The site considered here, on a Sel1 repeat family protein from Alphaproteobacteria, mixes helices with loops and nonpolar side chains with polar and acidic ones. Covering such a surface displaces water, so a binder must gain enough from new contacts to pay for the hydrogen bonds it breaks.

The target sequence is: MLYGSKSGLDTEESVVYNFNQLERRAKDLIKAGRSADAIKIYLFMADGDQSLDGGYLGERLGICYEAIGDLHAAKYWYGRAVEENPDVRLASAEARVRLGEVSIHDIVDLAGK

The starting binder, a nanobody (VHH), is: QVQLVESGGGSVQAGGSLRLSCAASGRTSSITSVAWFRQAPGKERENVAVIRLDKGMIYYAESVKGRFTISRDNAKNTVYLQMNSLKPEDTAVYYCAAKESPRGSFRRERNYSYWGQGTQVTVSS

Co-folded model of the target and the binder:
């Protein structure tokens, strides 16, 4: 009888997330060897922030994905970190080289020259 | 375009409280975050707190964490900064700022397009 009306229910929700607390929790998860769970937190923090907090969140995601062995995702996120702040995200740039990332620009230049 | 008006500044003794308001008017639907910045005499302007309006994510500078609370009233297009346990070091001109783009860090002043005129907060020992 009521199955068609639950989309109209008014619910008051006041959950507020604190960036400082999320950051601490994610770092603790990494130290505990739970980088997969830290990824969930960092992705939540990054949602709606195209800058990835000046690339910081991209670098943290790269570290987490590398730790769990997803090197494709790790390379992607290190790349996003460098794009956002190349002068500061030097560790991300070094990680891309370590992981052997080849940019599409490099591939196209080799093929078209 | 967006107009921001701060209010609620003033003088208090150390340990006291103040509540700042930032009332927004104009085309406010495009705003993605509101932040408070402050500038003490002889210092660079610094971020104090941020609220992302696209979700309930907040940030505080370490120097104010646990003492300041940022909040909003969507119906009034107003963001508040509740400042408790005030110290003389909190003396500054406080600015409200609004950001339209999701691009750029929410914590850097250069990414904020609209600014209030500032309100003075003075904390005496």

Every structure and effect described here is computed, not measured. Residues are numbered sequentially along each chain, without an antibody numbering scheme. All mutations are in the binder, and each variant is made from and compared with the reference, the best design so far. The first reference is the starting nanobody, which cannot be placed on the target with confidence.

## Variant 1: G104R/S105D

Two small CDR3 residues, neither with known contacts, become charged. With G104R/S105D in place, the binder is predicted to underperform the reference. Its placement remains uncertain, so no contact explains the loss, and both mutations are dropped.

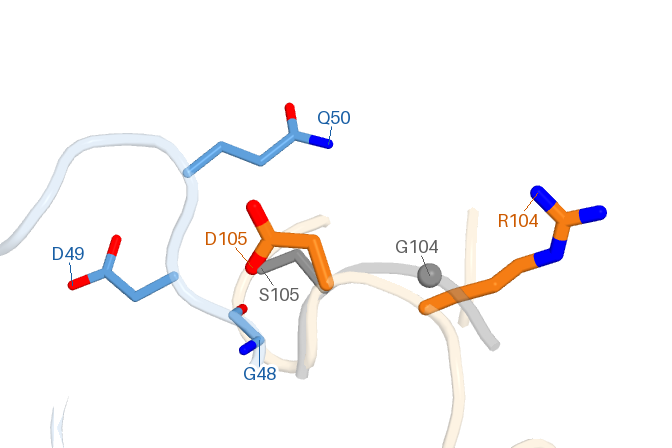
G104R/S105D near target G48, D49 and Q50, with the old binder laid onto the new pose, old side chains in gray, new ones in orange and target residues in blue. Only one of the repeated predictions is pictured each time, with dashes for its possible hydrogen bonds; only those that persist from model to model count as bonds in the text.

## Variant 2: R103L/S105R

The binder is altered by R103L/S105R, which moves a positive charge along CDR3 and leaves a leucine in its place. Neither original residue has an established partner. The modelled grip on the target is loosened. Again there is no reliable binding mode to interpret, and the reference stands.

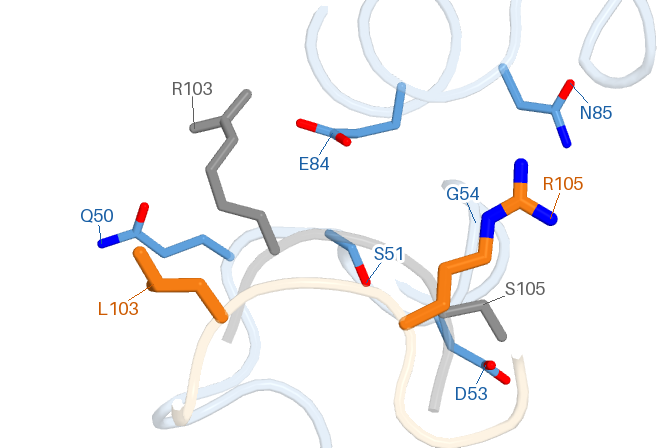
R103L/S105R near target Q50, S51, D53 and G54.

## Variant 3: I58Q/R103Y

A nonpolar CDR2 residue becomes an amide and a CDR3 arginine becomes aromatic, both at positions without known contacts. The I58Q/R103Y mutations leave predicted affinity about where it was. Neither is kept, and a tie between two poorly placed binders says little about either position.

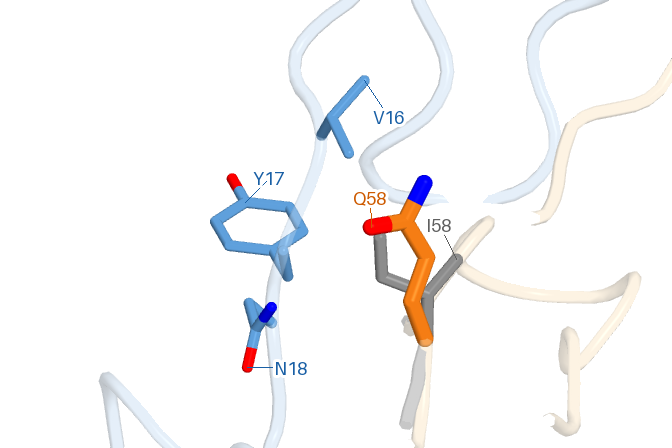
I58Q near target V16, Y17 and N18.

## Variant 4: D54K/G56N

In CDR2, an aspartate reverses its charge and a glycine gains an amide side chain; neither has a defined partner beforehand. In the prediction, it seems that the D54K/G56N variant binds far more strongly than the reference, and it becomes the new reference.

A well-defined complex now appears. Binder N56 hydrogen-bonds to the backbone of target V15, rests against V16 and pairs its own backbone with that of Y17, much as adjacent strands do. Binder K54 has no consistent contact. Asparagine may anchor the pairing, while lysine may suit an acidic target, but their contributions cannot be separated.

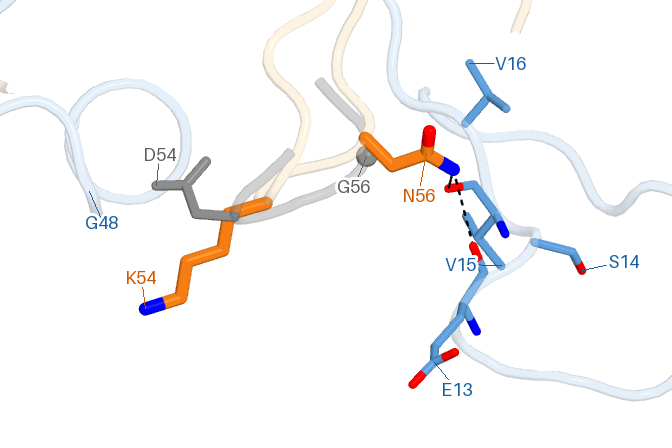
D54K/G56N near target E13, S14, V15, V16 and G48.

## Variant 5: F106P

In CDR3, F106 lies against target F19 and D53, and F106P replaces its aromatic ring with proline. Of the two designs, the better predicted binder is the variant, which becomes the reference.

Proline only grazes target D49, S51 and D53, so direct contact does not explain the gain. By restricting the backbone, it may hold neighboring binder residues in a favorable shape.

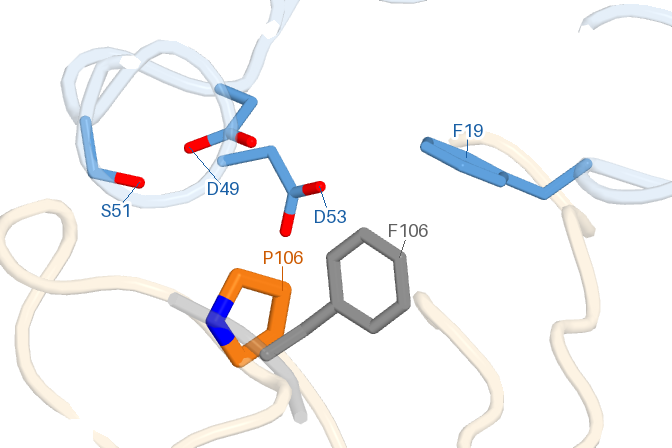
F106P near target F19, D49, S51 and D53.

## Variant 6: I58V/P102I/R108E

Binder I58 packs against target V16 and N18 and pairs backbones with Y17 and F19. Binder P102 touches target Q50, while R108 has no regular partner. With I58V/P102I/R108E in place, the binder is predicted to outperform the reference, and all three mutations are carried forward.

Valine preserves the contacts at position 58, and E108 just reaches target N85. Binder I102 still touches Q50 and adds a backbone hydrogen bond to it, plausibly because isoleucine has the backbone NH that proline lacks. No single mutation can be credited.

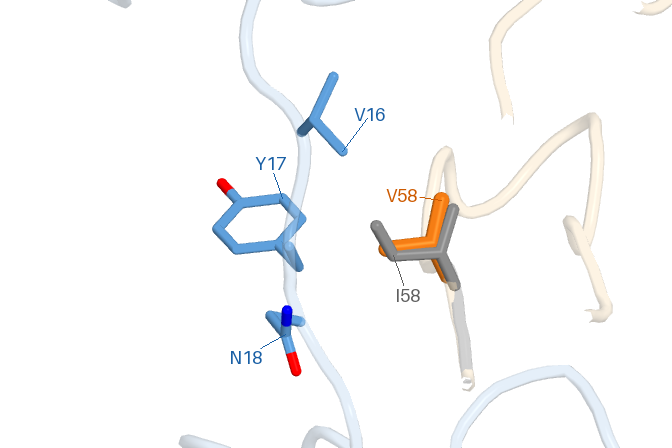
I58V near target V16, Y17 and N18.

## Variant 7: N56I/G104T/E108Y

The binder is altered by N56I/G104T/E108Y. Beforehand, N56 engages target V15, V16 and Y17, the backbone of G104 bonds to target S51, and E108 brushes target N85. The modelled grip is greatly loosened, and the reference stays.

Isoleucine keeps the V16 and Y17 contacts but cannot supply the side-chain bond to V15. Binder T104 loses the S51 bond, Y108 finds no partner, and R107 leaves target F19, although K55 gains packing on target D47. The lost hydrogen bonds are likely contributors, in unknown shares.

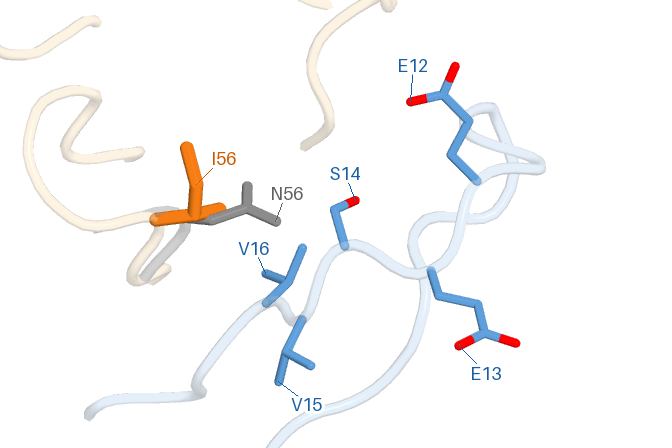
N56I near target S14, V15 and V16.

## Variant 8: S105I

Binder S105 bonds to target S51 through its backbone and to target D53 through its hydroxyl, also packing against D53. The S105I mutation compromises predicted affinity and is discarded.

Isoleucine touches target D53 and G54 but makes neither hydrogen bond. The binder shifts, gaining packing on target L22, D47 and Q50 while G104 loses its bond to S51 and R107 its contact with F19. A small hydroxyl group probably suits the carboxylate of D53 better than a branched hydrocarbon does.

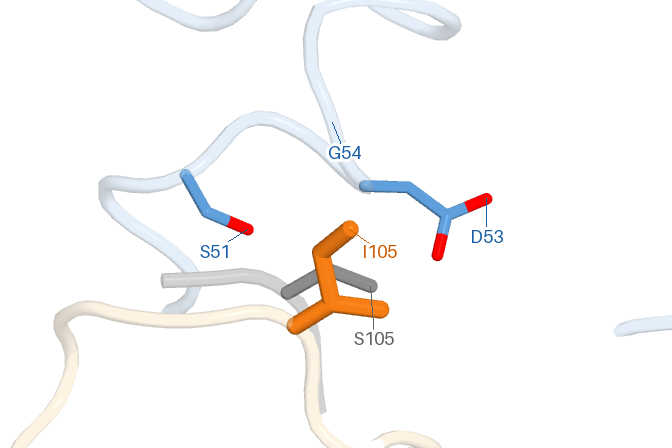
S105I near target S51, D53 and G54.

## Variant 9: K55N/P106F

Binder K55 forms a salt bridge with target D47, lies against F44 and bonds to the F44 backbone; P106 skims target D49, S51 and D53. The K55N/P106F variant is expected to bind far less strongly than the reference, which is retained.

The shorter, neutral N55 loses the salt bridge and both F44 interactions. Binder F106 returns to target F19 and D53, and M57 reaches L22, but S105 loses its backbone bond to S51. Both mutations may cost something, since phenylalanine has already compared unfavorably with proline here.

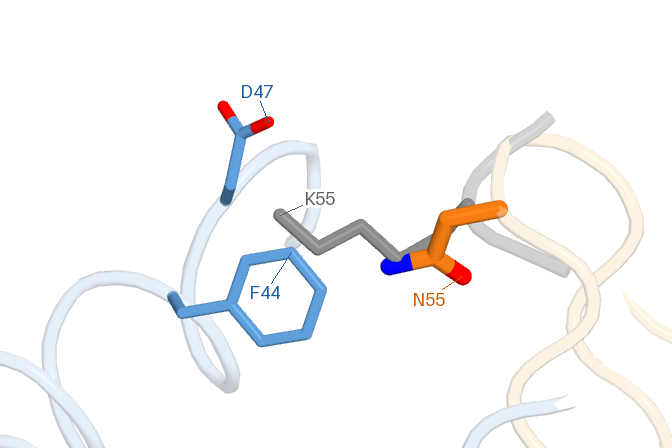
K55N near target F44 and D47.

## Variant 10: R52P/M57Q

In CDR2, R52 hydrogen-bonds to the backbones of target M45 and D47, and M57 nestles among target Y17, F19, F44 and M45. Between the reference and the R52P/M57Q variant, the better predicted binder is by far the reference.

The variant can no longer be placed confidently and is dropped. Proline cannot donate arginine's hydrogen bonds, and glutamine brings a polar amide to a nonpolar cluster; either could be responsible.

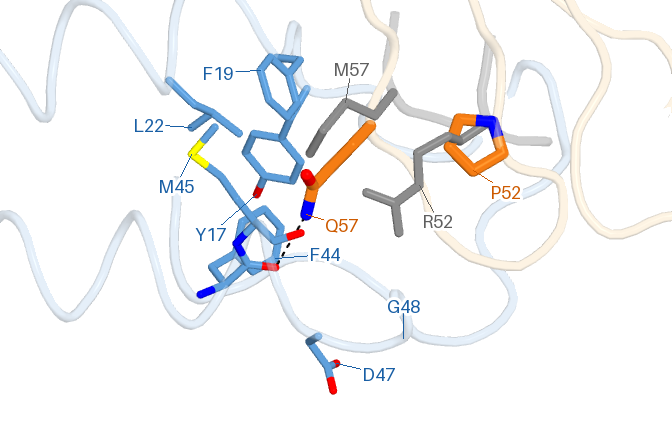
R52P/M57Q near target Y17, F19, F44, M45 and D47.

## Variant 11: I102G

Binder I102 packs against target Q50 and shares a backbone hydrogen bond with it. With I102G removing the side chain, the binder is predicted to roughly match the reference, which is kept.

Glycine loses the bond and retains only a faint contact with Q50. These interactions apparently contribute little, which cautions against crediting them for the gain in variant 6.

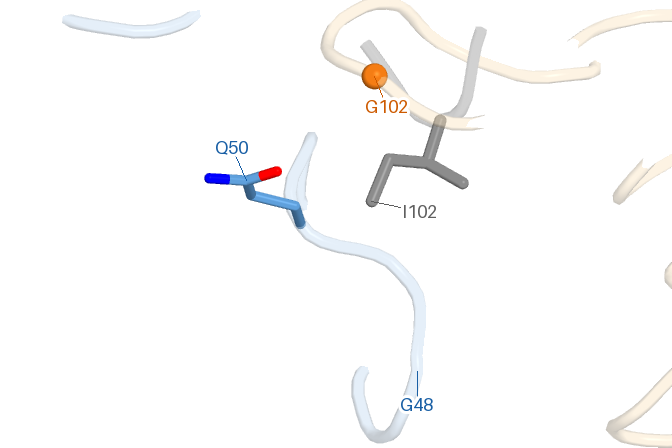
I102G near target G48 and Q50.

## Variant 12: M57W/R107H

The binder is altered by M57W/R107H. Its M57 occupies the nonpolar cluster around target F19 and F44, while R107 lies on F19 and forms a salt bridge with target D53. The computed grip is sharply loosened, so neither mutation is kept.

No dependable binding mode remains. Tryptophan may be too bulky for the space that flexible methionine fills, and histidine is shorter than arginine and mostly uncharged, but the effects are confounded.

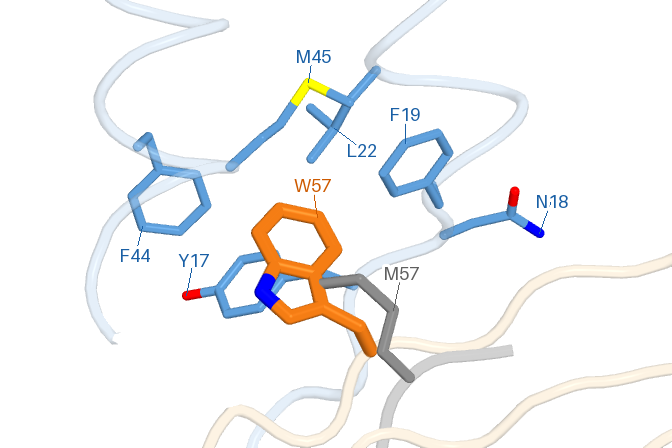
M57W near target Y17, F19, L22, F44 and M45.

## Variant 13: Y59H

In CDR2, Y59 rests on target F19 and N20. The Y59H mutation lowers predicted affinity, and tyrosine is retained.

The smaller ring still touches F19 but no longer N20. In CDR3, I102 and S105 lose their backbone bonds to target Q50 and S51, and R107 loses contact with F19. Tyrosine may therefore help seat both loops.

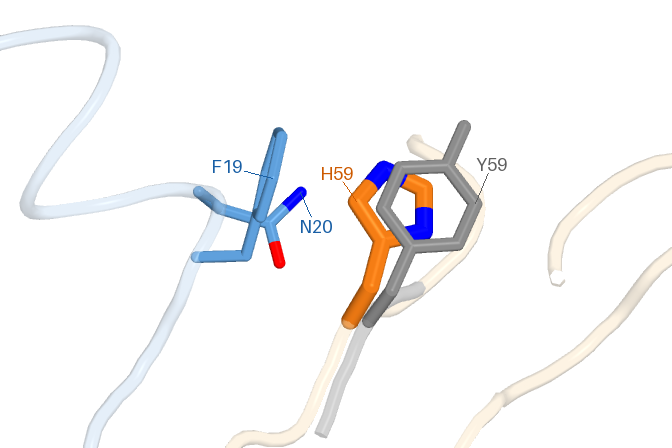
Y59H near target F19 and N20.

## Variant 14: V58L/G104D/P106V

Binder V58 packs on target V16 and N18 and pairs with the Y17 and F19 backbones. Binder G104 bonds to target S51, and P106 lightly touches the same loop. The V58L/G104D/P106V variant seems, in the prediction, to bind less strongly than the reference and is set aside.

Leucine keeps the pairing but loses N18, D104 loses the S51 bond, and V106 has no steady contact. Binder S105 also lets go of target D53, and Y59 of N20, despite new contacts with target N18, L22 and G48. Aspartate may be unwelcome beside target D49, though no mutation is isolated.

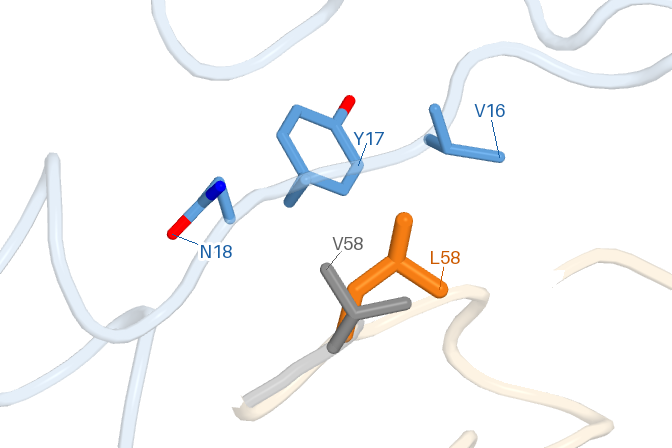
V58L near target V16, Y17 and N18.

## Variant 15: I102L

The I102L mutation moves the branch point of the side chain that lies against target Q50. Of the reference and the variant, neither is clearly the better predicted binder, so isoleucine stays.

Leucine reproduces both the packing and the backbone bond to Q50. As the glycine variant suggests, side-chain shape seems to matter little here.

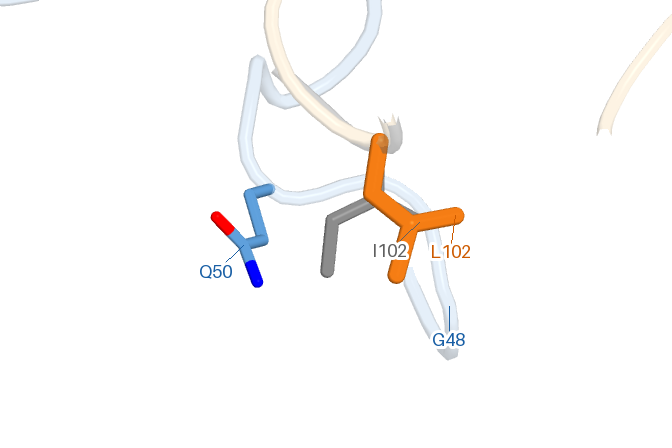
I102L near target G48 and Q50.

## Variant 16: R107N

Binder R107 spans target F19 and D53, packing on the ring and pairing with the charge. With R107N in place, the binder is predicted to fall far short of the reference, which stands.

Asparagine makes only marginal contact with D53. In CDR2, R52 and K55 lose their bonds to the target backbone, although they gain packing on F19 and D47, respectively. This single mutation suggests that arginine's length and charge help hold the wider interface in position.

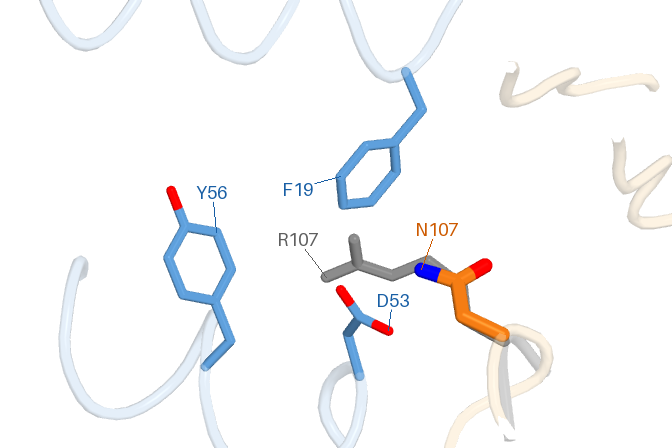
R107N near target F19, D53 and Y56.

## Variant 17: I102T

The binder is altered by I102T, which introduces a hydroxyl where isoleucine meets target Q50. The modelled grip stays about the same, and the reference is unchanged.

Threonine packs against Q50 and hydrogen-bonds to it, while its backbone now pairs with target S51. The extra bond may merely replace one to water, consistent with this position's tolerance.

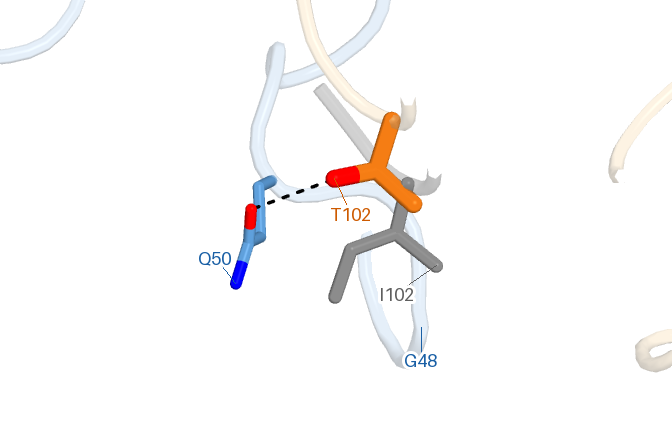
I102T near target G48 and Q50.

## What the predictions favor

The best design overall is variant 6, which carries D54K/G56N/I58V/P102I/F106P/R108E. It has a confidently modelled interface and is predicted to bind far better than the starting nanobody.

Its sequence is: QVQLVESGGGSVQAGGSLRLSCAASGRTSSITSVAWFRQAPGKERENVAVIRLKKNMVYYAESVKGRFTISRDNAKNTVYLQMNSLKPEDTAVYYCAAKESIRGSPREERNYSYWGQGTQVTVSS

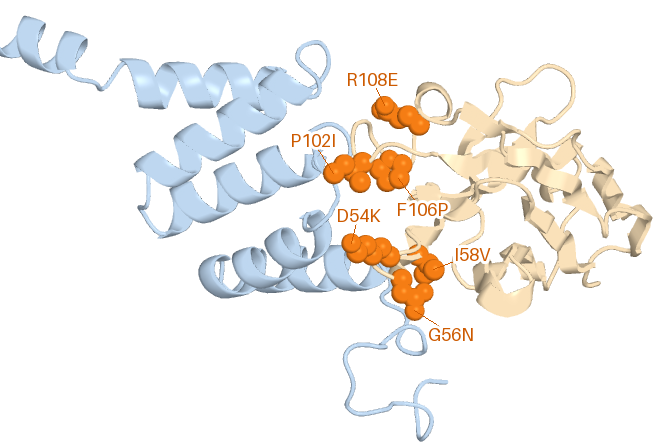
The whole final complex, with the target in pale blue, the binder in pale orange and side chains that differ from the start as orange spheres.

The predictions favor a CDR2 whose backbone pairs with target Y17 and F19, with an amide at binder position 56 and a compact nonpolar residue at 58. Methionine at 57 fills the nonpolar cluster, while long, basic R52 and K55 reach the target backbone between F44 and D47, with K55 also meeting the charge of D47. These preferences rest on combined mutations. Framework residues Y60 and K65 add contacts to target N20, although K65 sits near the like charge of target R24.

Single mutations give firmer support to binder Y59 against target F19 and N20, a small hydroxyl at 105 for target D53, proline over phenylalanine at 106, and arginine at 107 bridging F19 and D53. Glycine at 104 accompanies a backbone bond to target S51, whereas position 102 accepts small, nonpolar or polar residues. The changes to avoid, on these predictions, are shortening the basic side chains at the interface, making position 57 polar or much bulkier, and trading the hydrogen-bonding groups at 56 and 105 for hydrocarbon.